The target is the GOLD domain of Patellin-4 from Arabidopsis thaliana.

Target sequence: NETVSEVVVKPGSSETIEIPAPETEGTLVWDIAVLGWEVNYKEEFVPTEEGAYTVIVQKVKKMGANEGPIRNSFKNSQAGKIVLTVDNVSGKKKKVLYRYRT

Starting nanobody, numbered sequentially like the target: EVQLVESGGGLVQPGRSLTLSCAASGFTSSGTYTGWYRQAPGKQRELVAAIFGGYPLYADSVKGRFTISRDNAKNSIYLQMNSLRPEDTALYYCAAQDRSISKLYWGQGTQVTVSS

Predicted complex (target, then binder):
Amino acid sequence: NETVSEVVVKPGSSETIEIPAPETEGTLVWDIAVLGWEVNYKEEFVPTEEGAYTVIVQKVKKMGANEGPIRNSFKNSQAGKIVLTVDNVSGKKKKVLYRYRT
Amino acid sequence: EVQLVESGGGLVQPGRSLTLSCAASGFTSSGTYTGWYRQAPGKQRELVAAIFGGYPLYADSVKGRFTISRDNAKNSIYLQMNSLRPEDTALYYCAAQDRSISKLYWGQGTQVTVSS
């Protein structure tokens, strides 16, 4: 079973969640939910190698209050990390729940 | 076709308990996410409790009073609501994720009214 983690994002703040991919080949799968949403959300793969390009996994999307949890995956061909960004553009504190497996 | 049907709502006095049930059909898995939401008149729908990856979660306002559970054999999701307060009055919705991360299914709701 995958352990669920919680992160709090203060009003007007942005937080990142990093999912490590230390092996040169693998598949990362994650689930993420924001209680109440109303945030800007994106997903990127950031290689470990200096100078390597960040890969856009999910372009920034404004998530409305009625959105369900997001599940996505990425097959990496180099070591790096998945970076999920939650930009809390609302006036309220937001709880972010996530889990992943590699 | 996925369906969610809530039941168990009603009128109760403060301090009493209710159990809400949500019968799910058409789902192929127990799913990653299922939850109970509520909407009071003039307010936005808010999460009350959820099971995310097998782990229960609760809004701060209901921690210690409400318990979410799931019976996979019956394809049912429950919300045990104890020590009910007038501010818990709302239309309660069951929600569940299908295997697609892009879709959350909703029930029609069951009314809970807590009043003297």

Every structure and binding effect described here is predicted by computation rather than measured.

The first mutant, F52Y+Y55W in CDR2, is computed to be unfavorable. In the starting nanobody, F52 lies against target V4, D31, I32, A33, L97 and Y98, while Y55 touches target V4. The mutant cannot be placed reliably on the target. This largely nonpolar patch may not accommodate an added hydroxyl or a larger ring, and the starting design remains the parent.

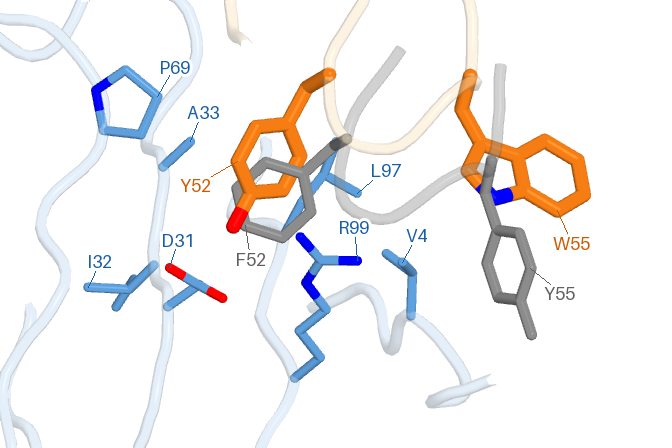
F52Y+Y55W, with old side chains gray, new ones orange, and target residues including V4, A33 and L97 blue. The close-ups each come from a single predicted structure, whose polar contacts are dashed; the text goes by what most predictions agree on, which may be fewer bonds.

Y55V+Q97R+D98E leaves predicted affinity about the same. V55 keeps the contact with target V4. In CDR3, Q97 touches target P69, whereas R97 also hydrogen-bonds to its backbone and reaches target I70 and R71; position 98 stays unengaged. Binder S102 gains a hydrogen bond to the target R71 backbone, but binder T32 loses target D31 and R99, perhaps cancelling the gains. The parent is kept.

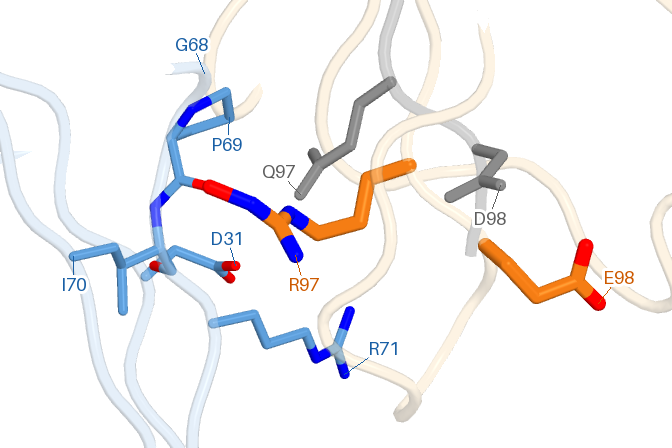
Q97R+D98E near target P69, I70 and R71.

With F52H+L57I, predicted affinity decreases sharply. The parent's F52 and L57 both touch target L97, but the mutant has no dependable modelled orientation. Histidine is smaller and more polar than phenylalanine and probably suits the patch poorly, although the altered branching at position 57 could also contribute.

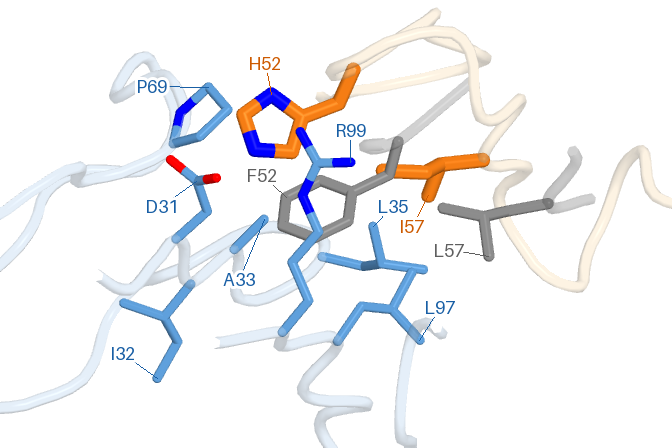
F52H+L57I beside target I32, A33, L35 and L97.

S102N, in CDR3, is expected to enhance affinity. The serine has no lasting contact, whereas asparagine rests against target R71 and hydrogen-bonds to its backbone. Binder Q97 also gains a hydrogen bond to the backbone of target P69. The longer amide side chain plausibly reaches the target strand more easily. This mutant becomes the parent.

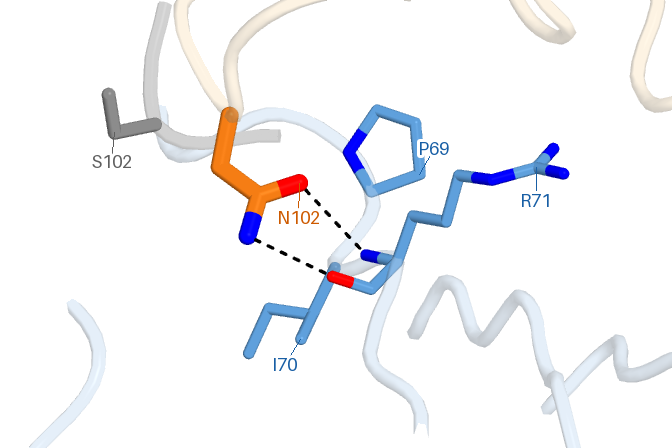
S102N alongside target P69, I70 and R71.

Y55I+Q97R+R99D is computed to be neutral. In the new parent, Y55 touches target V4 and L97 and hydrogen-bonds to target E6; I55 retains only V4. R97 trades the backbone bond to target P69 for a salt bridge with target D31. D99 forms one with target R71, which binder R99 only grazed. However, R97 also approaches target R71, and D99 target D31, so repulsion may offset attraction. The mutations are not kept.

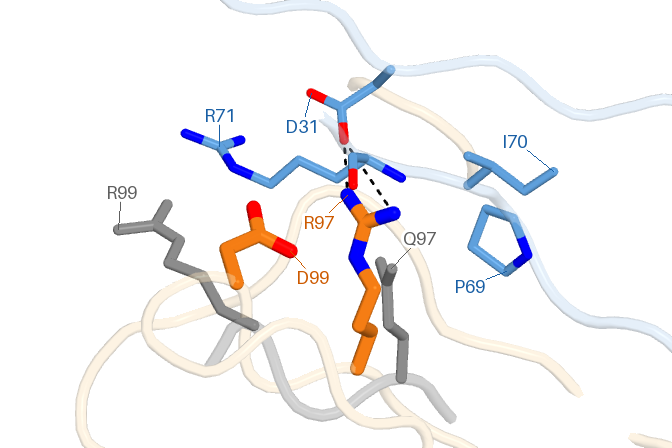
Q97R+R99D with target D31, P69 and R71.

G53V, in CDR2, is expected to hurt. Glycine only brushes target V4 and R99, while valine presses against target D31 and R99, and the nanobody shifts. New contacts appear, including a salt bridge from binder E46 to target K92, but Y55 loses target E6 and L97, and L57 loses target L35. In this parent, making room for valine seems to cost more than it returns.

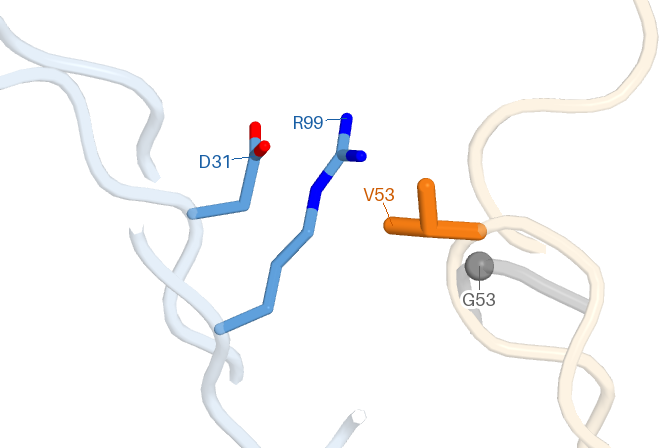
G53V next to target D31 and R99.

Y33W, in CDR1, makes no appreciable difference to predicted affinity. Tyrosine touches target P69, and tryptophan extends that contact to target A33 and L35. Meanwhile, binder Y55 loses target E6 and L97. The larger ring appears to fit, but may gain its extra surface at the expense of CDR2. The parent keeps Y33.

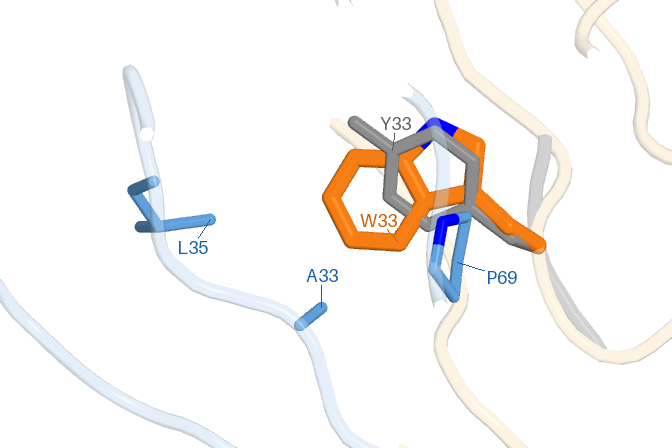
Y33W with target A33, L35 and P69.

Y55F is about as likely to bind as the parent, by the model. Removing the hydroxyl eliminates the hydrogen bond to target E6, while the ring still meets target V4 and L97. Salt bridges form from binder D60 to target K93 and K95 and from binder R99 to target D31, but N102 loses its backbone bond to target R71. The hydroxyl seems dispensable, though these exchanges could mask its contribution. The parent is unchanged.

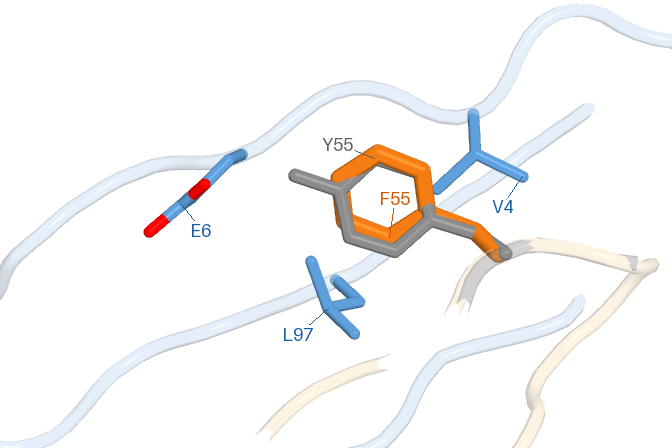
Y55F beside target V4, E6 and L97.

Q97Y is expected to reduce affinity. Tyrosine preserves both the contact with target P69 and the hydrogen bond to its backbone, so the cost probably lies nearby. Binder N102 loses its bond to target R71, and binder R99 settles against that arginine, close to the like-charged target R99. The bulky ring may disturb the arrangement of CDR3.

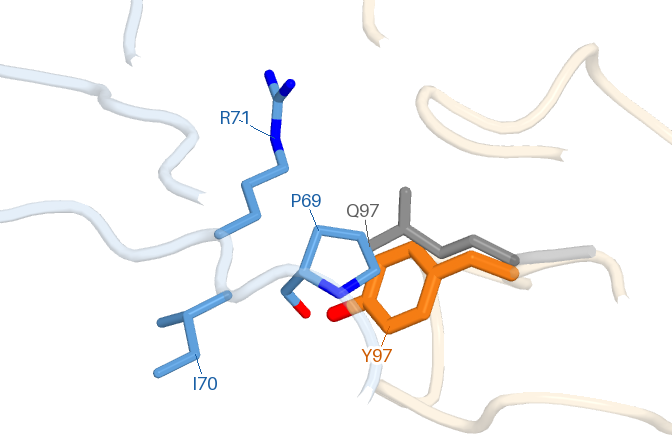
Q97Y near target P69, I70 and R71.

For T32D+Y55V+Q97K, predicted affinity holds roughly steady. In CDR1, D32 replaces threonine's hydrogen bond to target R99 with a salt bridge, but sits near the negative target D31. K97 adds a hydrogen bond to the target E67 backbone, and V55 keeps only target V4. Binder F52 loses target I32 and A33, so poorer packing may balance the polar gains. This mutant is set aside.

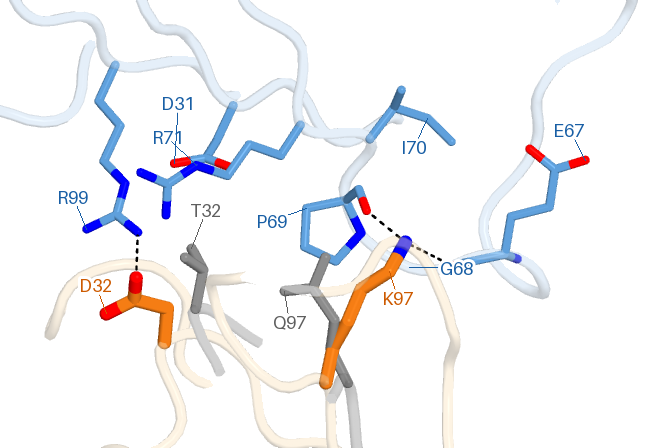
T32D+Q97K with target D31, E67, P69 and R99.

Y33V is less likely to bind, by the model. The tyrosine ring reaches target P69, but valine makes no persistent contact. CDR2 contacts also change: Y55 exchanges target E6 and L97 for E2, and L57 loses target L35. Aromatic rings stack well against proline, and valine is probably too short to substitute.

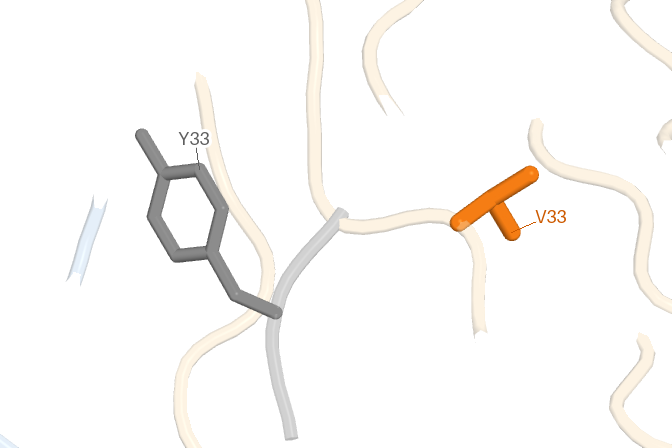
Y33V, with the old binder superimposed on the new pose and no target residue close enough to draw.

F52I+G53M+Y55T is computed to be unfavorable. Of the broad patch beneath F52, isoleucine retains only target A33 and L97. M53 covers much of the remainder, which glycine hardly reached, and the nanobody moves. T55 gives up target V4 and E6 and merely skims L97. Aliphatic chains apparently replace the rings poorly here, though no single mutation can be blamed.

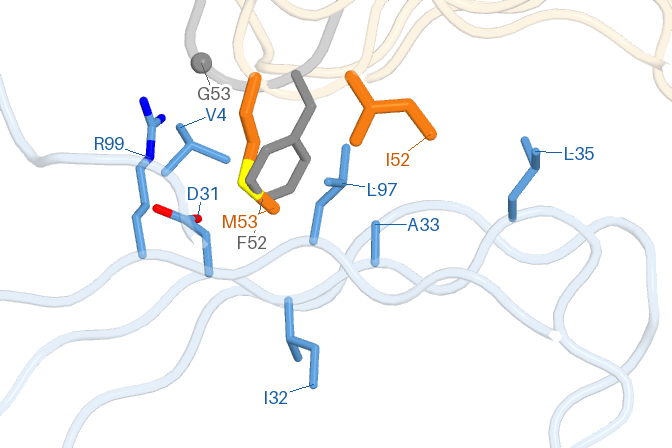
F52I+G53M among target V4, I32, A33 and L97.

Predicted affinity decreases with Y33I. Like valine, isoleucine loses the contact with target P69. Binder Y55 also loses target V4, and new contacts from framework Y37 to target N66 and E67 do not appear to compensate. Since tryptophan is tolerated, position 33 seems to need the reach or flat face of a ring beyond simple hydrophobicity.

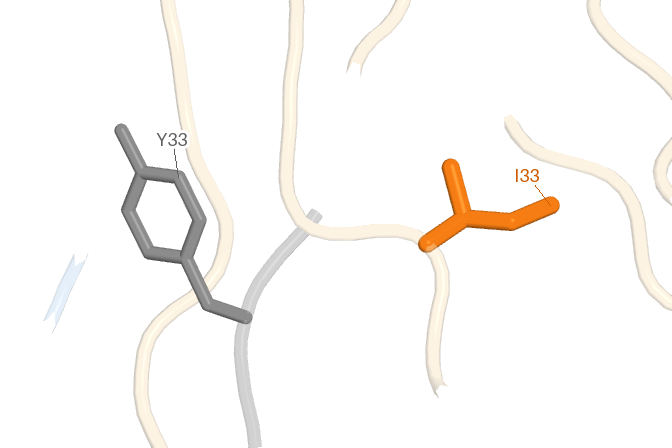
Y33I, with the old binder overlaid on the new pose and no target residue within drawing distance.

G54N+Y55V is expected to help. Neither glycine nor asparagine at position 54 engages the target steadily, and V55 keeps target V4 while giving up E6 and L97. Binder F52 gains target R99, but it also does so in the unfavorable Y33V mutant. The contacts therefore do not explain the improvement, and neither mutation is tested alone. Both pass into the new parent, joining S102N.

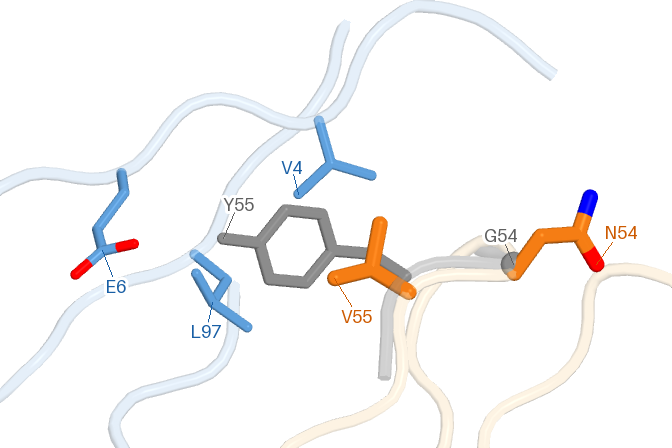
G54N+Y55V near target V4, E6 and L97.

F52M+G53F+Q97I is expected to reduce affinity greatly. M52 touches only target A33, L35 and L97, while F53 takes over much of the former F52 patch. The nanobody is displaced, V55 loses target V4, and I97 lacks glutamine's hydrogen bond to the target P69 backbone. The effects cannot be separated, but a ring at position 53 seems a poor replacement for one at 52.

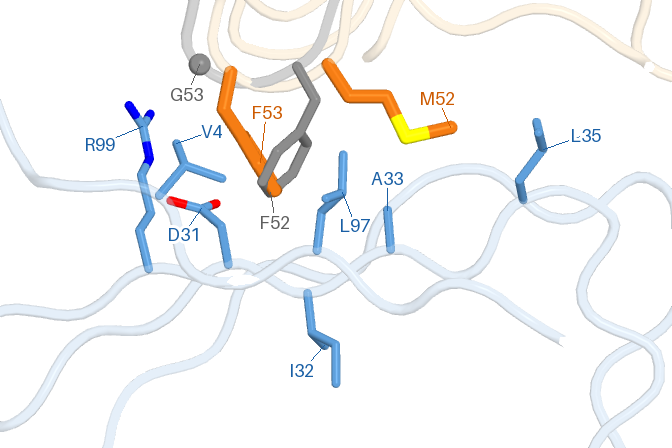
F52M+G53F against target V4, I32, A33 and L97.

With T32D+G53V+S100G, predicted affinity increases slightly. T32 has no stable contact in this parent, whereas D32 forms salt bridges with target R71 and R99, despite the nearby target D31. V53 firms up glycine's glancing contacts with target V4 and R99, as F52 releases the latter. G100 just grazes target R71, where serine was unengaged. Because G53V alone is unfavorable in an earlier parent, its effect may depend on its neighbors or be outweighed by the other mutations. All three are kept.

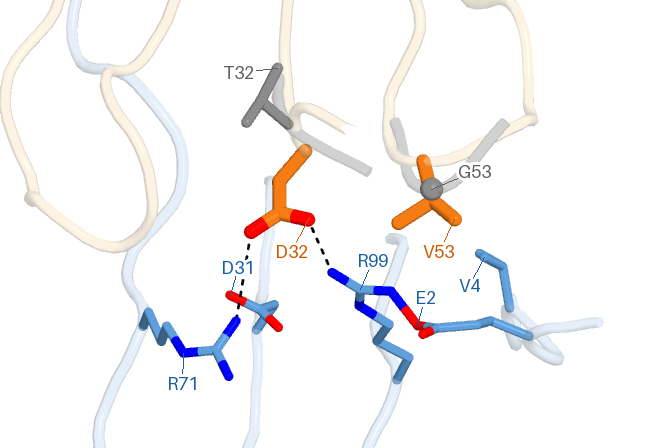
T32D+G53V with target V4, D31, R71 and R99.

The best design is thus T32D+G53V+G54N+Y55V+S100G+S102N. By the model, it is far more likely to bind than the starting nanobody, although confidence in its interface is moderate.

Final sequence: EVQLVESGGGLVQPGRSLTLSCAASGFTSSGDYTGWYRQAPGKQRELVAAIFVNVPLYADSVKGRFTISRDNAKNSIYLQMNSLRPEDTALYYCAAQDRGINKLYWGQGTQVTVSS

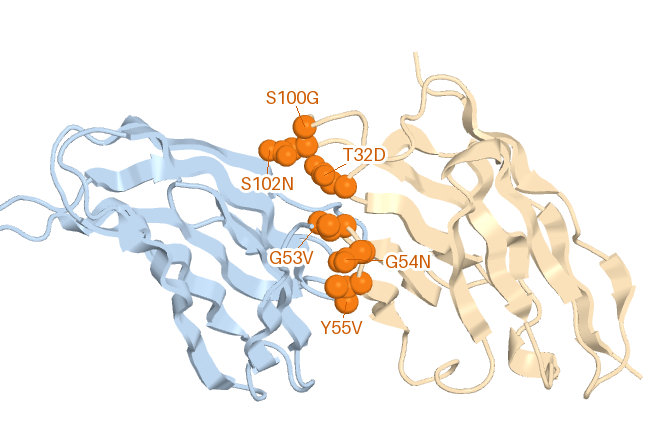
The final complex, with the target pale blue, the binder pale orange, and side chains that differ from the start as orange spheres.

Against this target, the predictions favor a binder with phenylalanine at position 52, covering the patch around target I32, A33 and L97. Nonpolar side chains surround it: binder L47 and L57 meet target L35, and position 55, where valine suffices, meets target V4. Position 33 is best served by an aromatic ring against target P69. Among polar residues, the clearest preference is for asparagine at 102, which reaches the target R71 backbone. Position 97 accepts glutamine and, in combination with other mutations, lysine or arginine. Aspartate at 32, paired with target R71 and R99, is supported only as part of a group, as are binder V53, N54, V55 and G100.

The predictions disfavor branched aliphatic residues at 33, tyrosine at 97, and every tested combination that replaces F52. They also caution against bulk at 53 when it displaces the nanobody, and suggest that a new salt bridge near target D31 and R71 may gain little if it brings like charges together.